User: The target is Stage 0 sporulation protein A homolog, possibly a single domain of it: MKKKKILIVDDELKIRILLKDFLEAEGFIVLESPDGKHALDIFHESSKTIDLILLDVMIPEYDGWTVCREIRKASNVPIIMLTARGEDFDEVHGFEIGADDYVKKPIKPTALIARINALFRRINKDNLNYNGLEINDTSHIVKVNNEEVALGPKEYTLLLTLVKNEGKILSRNQLINMIWGYDYYGGTRMIDTNINRLRIKLGEKGNSITTVRGFGYKFEGQL

The starting nanobody is: EVQLVESGGGLVKPGGSLRLSCAASGFSVDTHPMAWFRQAPGKEREFVSAIGIVGSTHYARSVKGRFTISRDNAKNSLYLQMNSLRAEDTAVYYCAARRRGPGAYGGRANFYWGQGTLVTVSS

The predicted pose of the binder on its target:
Amino acid sequence: MKKKKILIVDDELKIRILLKDFLEAEGFIVLESPDGKHALDIFHESSKTIDLILLDVMIPEYDGWTVCREIRKASNVPIIMLTARGEDFDEVHGFEIGADDYVKKPIKPTALIARINALFRRINKDNLNYNGLEINDTSHIVKVNNEEVALGPKEYTLLLTLVKNEGKILSRNQLINMIWGYDYYGGTRMIDTNINRLRIKLGEKGNSITTVRGFGYKFEGQL
Amino acid sequence: EVQLVESGGGLVKPGGSLRLSCAASGFSVDTHPMAWFRQAPGKEREFVSAIGIVGSTHYARSVKGRFTISRDNAKNSLYLQMNSLRAEDTAVYYCAARRRGPGAYGGRANFYWGQGTLVTVSS
């Protein structure tokens, strides 16, 4: 199993050392940033490989709220905010900024690790995995060999429809009705085009989508 | 398909209590950050309370100490316990879940919304 990578953003060296030691002991790979600017630089260089961000609110060179907002322009990576004691969240900074959870300081490392593991379990709760093809039914994130694959909305819906009907042949008309609905006016060639685009984007996992000549398409996750 | 269905609204006297429920389908309530919003007549929809994926809770200043957000994963439901109700709490209350996936980033445009339930606080 590939180790999860965590970015710690906190300007206090003592806190970063403490958290890094505990996280590495739990089998995580740890990246560090002392401020908001370096955090954004690291995120932009490594965004597809970072699995979670621990983000202190009170940091120099963009505060933690600003960093969270900037990351959310481009990513749904899990973010846990590290907050000073009972700082009040108002409607401007709270739920709408896009953080996934919060931890109050002072940080108890074992409690933080338990929260991180719980968060990973919950966000992966609806995760479907077929030998390196990962589909999160709730978040709509698709990964091939642990790298996110950018699918258009119709390509994602097509993939999910095939996967949820694994082993079953779905005709082109069935796929049109399930994905585009009854007011679709194009021919069935749209399905073939989208299947081809999907196969290309999935790389080696594109082989899991089988053409059954004369009948339609099916998903075979063992391939 | 994602659906959020609120219930438990009604008429209550000042100082009274109500418990709002939000039944979720199409996702698990502990896989998304969730919230309650409200909209009074003639006003903009405003934040009331939120709960993070692993349980942090947050409240608007106007309701802190009076309202409690919670969820029940077994019933796949979100709750808002509202105590010490005041006339200014009169509003339609909405359940919300933050969307994830393609094009689902921060901001209120990236939420699933329920239809709302009316709470009227009147003597």

Where does it sit?

Expert: All structures and binding effects here come from a predictive model, not from experiments. Numbering is sequential along each chain, with no antibody scheme.

The binder's Pro33, Ala35, Phe37, Phe47, Ala50 and Phe111 gather around target Phe95. CDR2 hydrogen-bonds to target Asp100 and Asp101 and leans on the helix spanning Arg115 to Arg122. In CDR1, Asp30 forms salt bridges with target Arg122 and Lys125, while CDR3 reaches the target stretch from Arg72 to Asn76. Each step is compared with the reference, the best design so far.

User: What does changing binder proline 102 to glutamate do?

Expert: Predicted binding is about the same, so the reference stays. This CDR3 proline rests against target His140, whereas glutamate only grazes target Lys143, without forming a salt bridge.

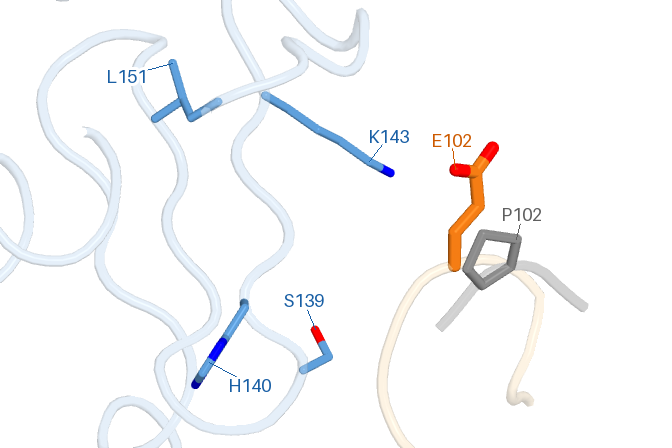
Proline 102 to glutamate, with the old side chain gray, the new one orange, and target residues, including His140 and Lys143, blue. In every panel, a dashed line is a polar contact in that particular model; a bond that most other predictions lack is treated as absent in the text.

User: And tyrosine 105 to aspartate?

Expert: The calculation has no real preference, and tyrosine stays. The CDR3 ring lies along target Arg72 to Asn76, while aspartate merely brushes Lys73. That broad contact apparently contributes less than its size suggests.

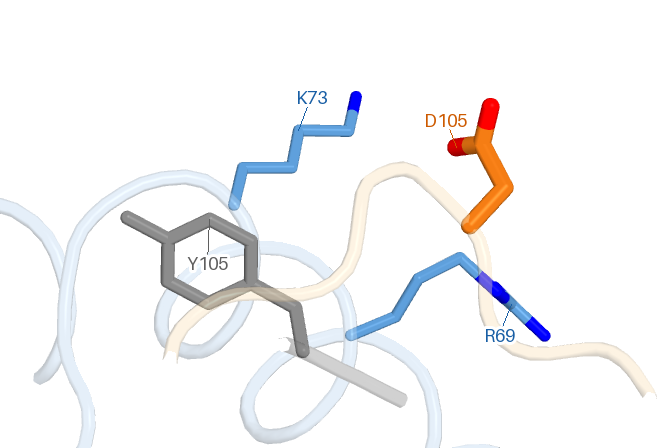
Tyrosine 105 to aspartate near target Arg69 and Lys73, with the old binder overlaid on the new pose.

User: What about valine 54 to asparagine?

Expert: Predicted binding is weaker, so the replacement is dropped. In CDR2, valine touches target Asp101, Arg115, Ala118, Leu119 and Arg122. Asparagine hydrogen-bonds to Asp101 and the Arg115 backbone but packs only against Ala118. Those bonds may not repay the cost of taking an amide out of water into a partly nonpolar spot.

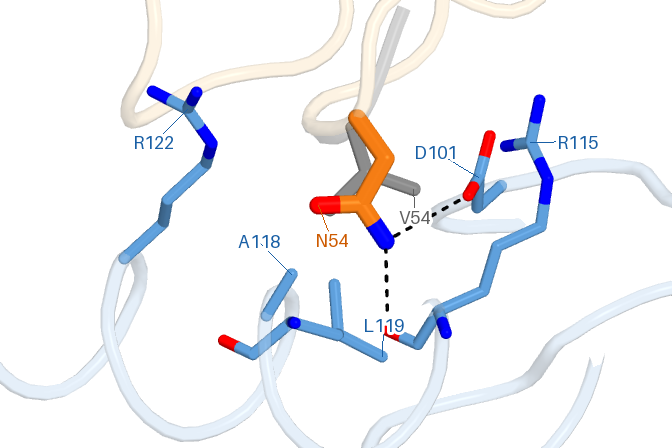
Valine 54 to asparagine among target Asp101, Arg115, Ala118, Leu119 and Arg122.

User: How does glycine 101 to tyrosine fare?

Expert: It comes out level in the calculation and is not kept. This CDR3 glycine hardly meets the target, while tyrosine reaches target Leu160 and Lys164. The pose shifts: binder Arg100 gains salt bridges, but contacts with target Phe89, Phe95 and Tyr102 are lost. The gains and losses may cancel.

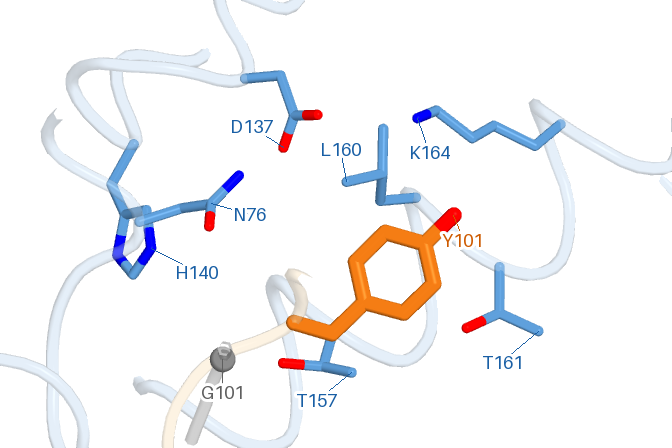
Glycine 101 to tyrosine, with target residues including Asn76, Leu160 and Lys164.

User: Methionine 34 to leucine?

Expert: Predicted binding hardly moves, and the reference stands. Either side chain leaves this CDR1 position only just touching target Phe95, so the conservative swap probably has little to act on.

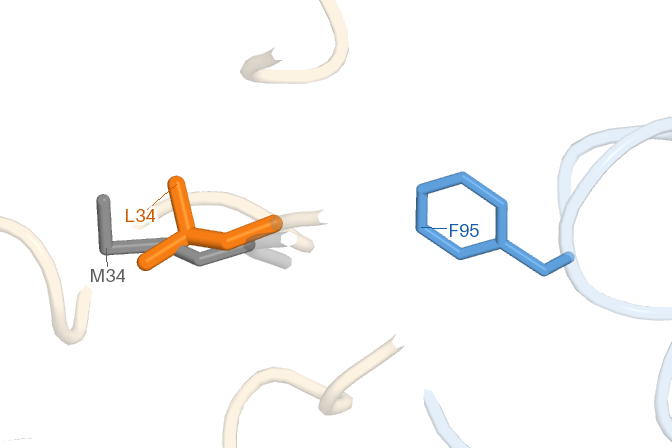
Methionine 34 to leucine near target Phe95.

User: What happens with alanine 104 to leucine?

Expert: The calculation neither favors nor disfavors it, so alanine remains. Alanine makes no lasting target contact from its place in CDR3, and the longer leucine only skims target Arg72.

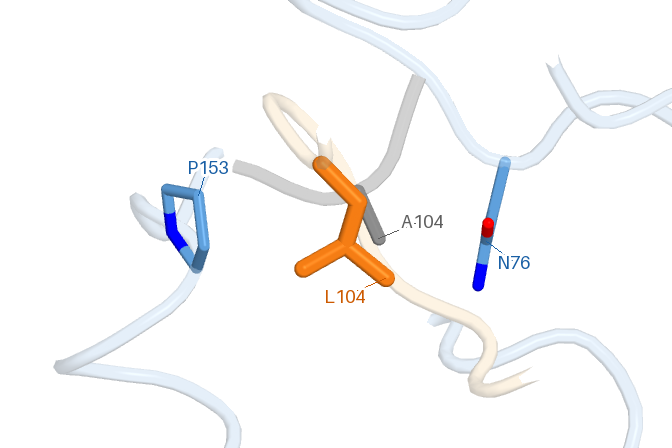
Alanine 104 to leucine, with target Asn76 and Pro153.

User: And isoleucine 53 to tryptophan?

Expert: This step is strongly disfavored by the calculation and is discarded. The CDR2 isoleucine fits against target Asp100 and Arg122, and its backbone hydrogen-bonds to both and to Asp101. With tryptophan, the binder cannot be placed reliably, so there are no new contacts to interpret. The large ring plausibly cannot fit while those bonds hold.

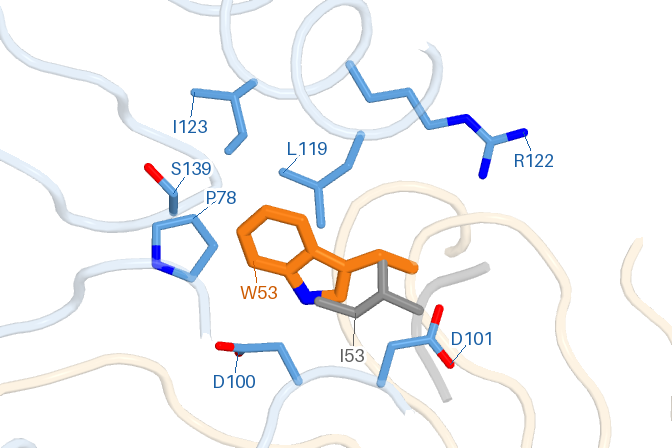
Isoleucine 53 to tryptophan, with target residues including Asp100, Asp101, Leu119 and Arg122.

User: What about glycine 52 to methionine?

Expert: Predicted binding is stronger, and this becomes the reference. Glycine scarcely reaches target Asp100 and Asp101, whereas methionine lies against both and Tyr102. Binder Ile53 also gains contact with target Leu119, although CDR2 loses some backbone hydrogen bonding. The flexible side chain probably fills space that glycine leaves empty.

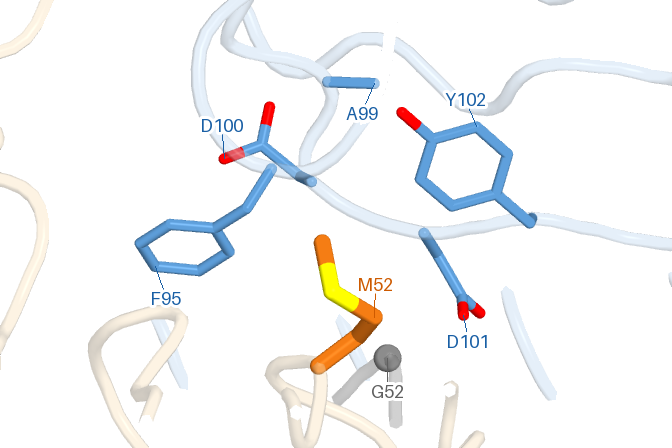
Glycine 52 to methionine beside target Phe95, Ala99, Asp100, Asp101 and Tyr102.

User: With Met52 in place, what does histidine 32 to arginine do?

Expert: It leaves predicted binding essentially unchanged and is not adopted. Histidine now grazes target Asp126, and arginine grazes target Thr138. The added charge in CDR1 finds no salt bridge.

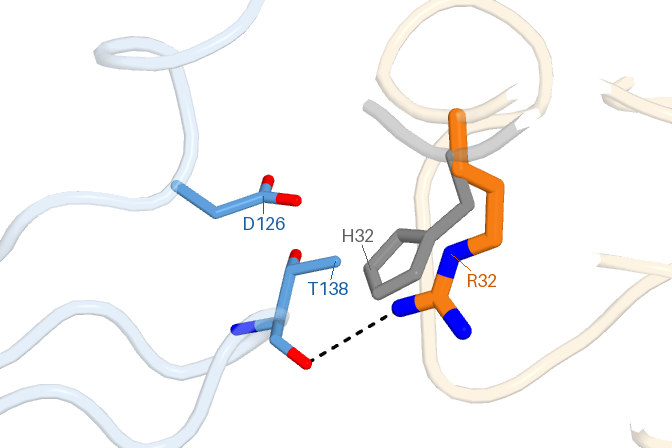
Histidine 32 to arginine near target Asp126 and Thr138.

User: Tyrosine 105 to glutamate?

Expert: The calculation rates it alongside the reference, which stays. Tyrosine contacts target Arg72, Lys73 and Ala74, while glutamate holds no steady contact. As with aspartate, the ring seems dispensable, and nearby positive charges are not enough to reward an acid.

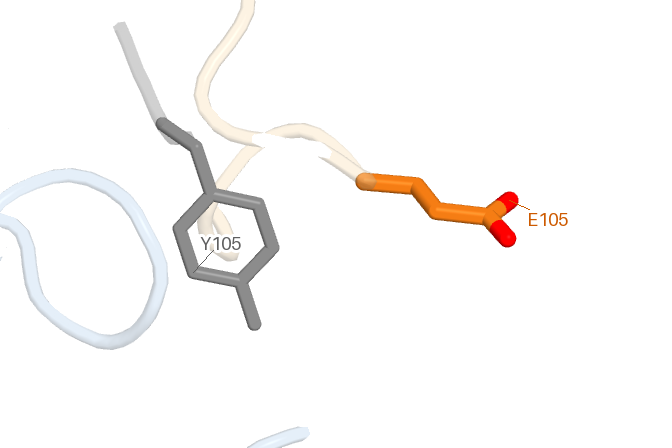
Tyrosine 105 to glutamate, with the old binder overlaid on the new pose and no target residue close enough to show.

User: How does valine 54 to alanine fare?

Expert: It is favored by the calculation and joins Met52 in the reference. Alanine gives up valine's contacts with target Ala118 and Leu119, but stays against Asp101 and Arg115 and adds hydrogen bonds to both through its backbone. Binder Ile53 also regains its backbone bond to target Asp100. A smaller side chain may let CDR2 settle more closely, without the polar burden of asparagine.

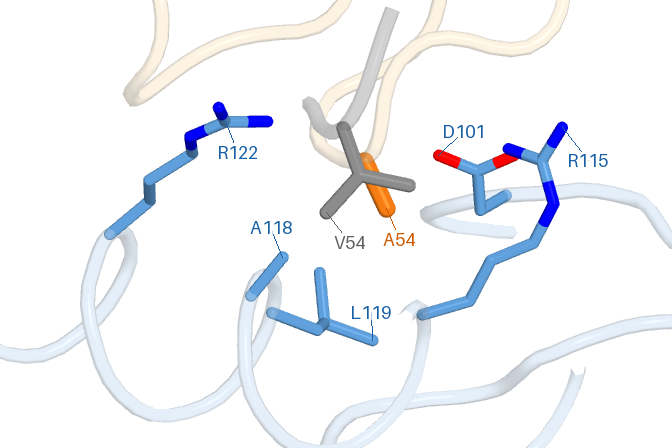
Valine 54 to alanine among target Asp101, Arg115, Ala118, Leu119 and Arg122.

User: And arginine 108 to serine?

Expert: Predicted binding is much the same, so arginine stays. Its salt bridge from CDR3 to target Glu96 disappears, and serine has no steady partner. The bridge may be worth little, or a new hydrogen bond between binder Ser28 and target Asp126 may offset it.

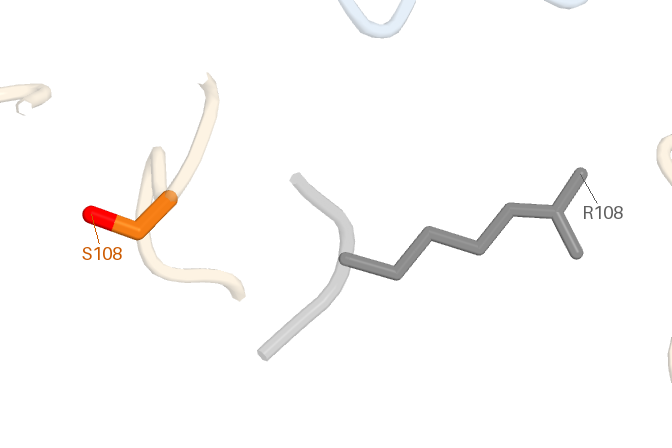
Arginine 108 to serine, with the old binder overlaid on the new pose and no target residue within drawing range.

User: What does arginine 99 to proline do?

Expert: The calculation favors it, and it is carried forward. Neither residue contacts the target steadily, but binder Pro102 now settles against target Ala74, Ser75 and Asn76. Proline restricts the backbone, so it may help by shaping CDR3.

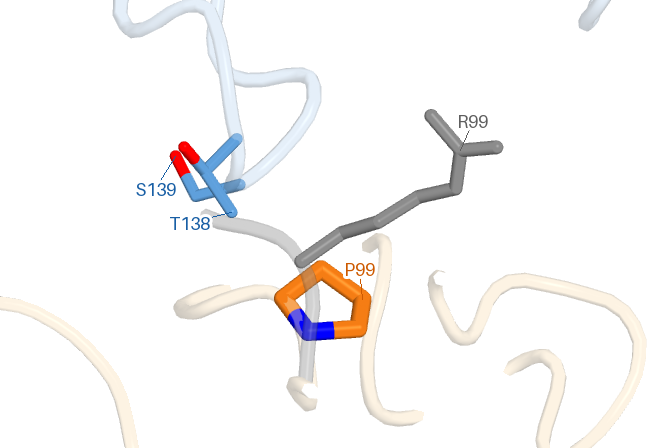
Arginine 99 to proline near target Thr138 and Ser139, with the old binder overlaid on the new pose.

User: And proline 99 to glutamine?

Expert: Predicted binding is much weaker, so proline stays. Glutamine likewise has no lasting target contact, but binder Arg98 loses its hydrogen bond to the target Phe95 backbone, and binder Pro102 leaves target Asn76. Both flexible residues tried here trail proline, which suggests that loop shape matters.

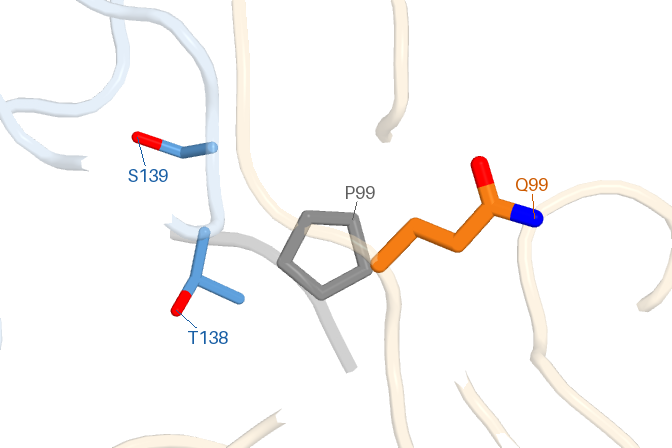
Proline 99 to glutamine near target Thr138 and Ser139.

User: What about glycine 26 to arginine?

Expert: The calculation is indifferent, and the reference holds. Neither residue engages the target steadily from this part of CDR1.

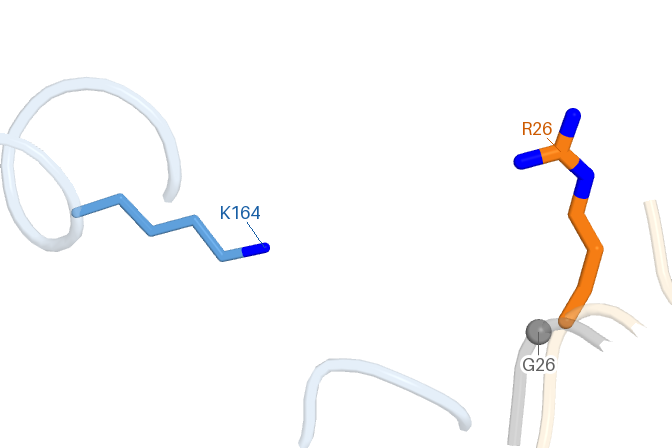
Glycine 26 to arginine, with target Lys164.

User: Which design is best overall?

Expert: It combines glycine 52 to methionine, valine 54 to alanine and arginine 99 to proline: EVQLVESGGGLVKPGGSLRLSCAASGFSVDTHPMAWFRQAPGKEREFVSAIMIAGSTHYARSVKGRFTISRDNAKNSLYLQMNSLRAEDTAVYYCAARPRGPGAYGGRANFYWGQGTLVTVSS

Its predicted binding is much stronger than the starting design's, and its interface is modelled with confidence.

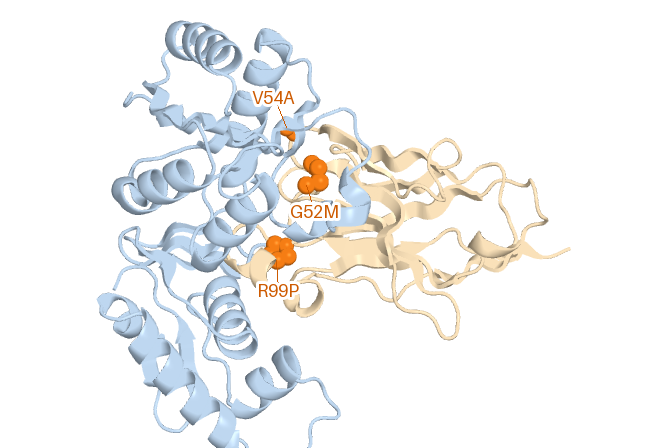
The final complex, with the target pale blue, the binder pale orange and the side chains that differ from the start as orange spheres.

User: What does this target want from a binder?

Expert: The predictions favor a closely fitted CDR2 whose backbone bonds to target Asp100 and Asp101. That means a space-filling methionine at binder position 52, isoleucine at 53 and a small nonpolar alanine at 54. In CDR3, they favor proline at 99, probably for its shape.

The best design also keeps the nonpolar cluster around target Phe95, along with salt bridges from binder Asp30 to target Arg122 and Lys125, and from binder Arg98 and Arg100 to target Asp100. No step tests those binder residues directly.

The calculation argues against bulky tryptophan at binder position 53, polar asparagine at 54 and flexible glutamine at 99. The replacements tried at 26, 32, 34, 101, 102, 104, 105 and 108 make little predicted difference, so adding charge or bulk around the edges looks less useful than refining CDR2's fit and CDR3's shape.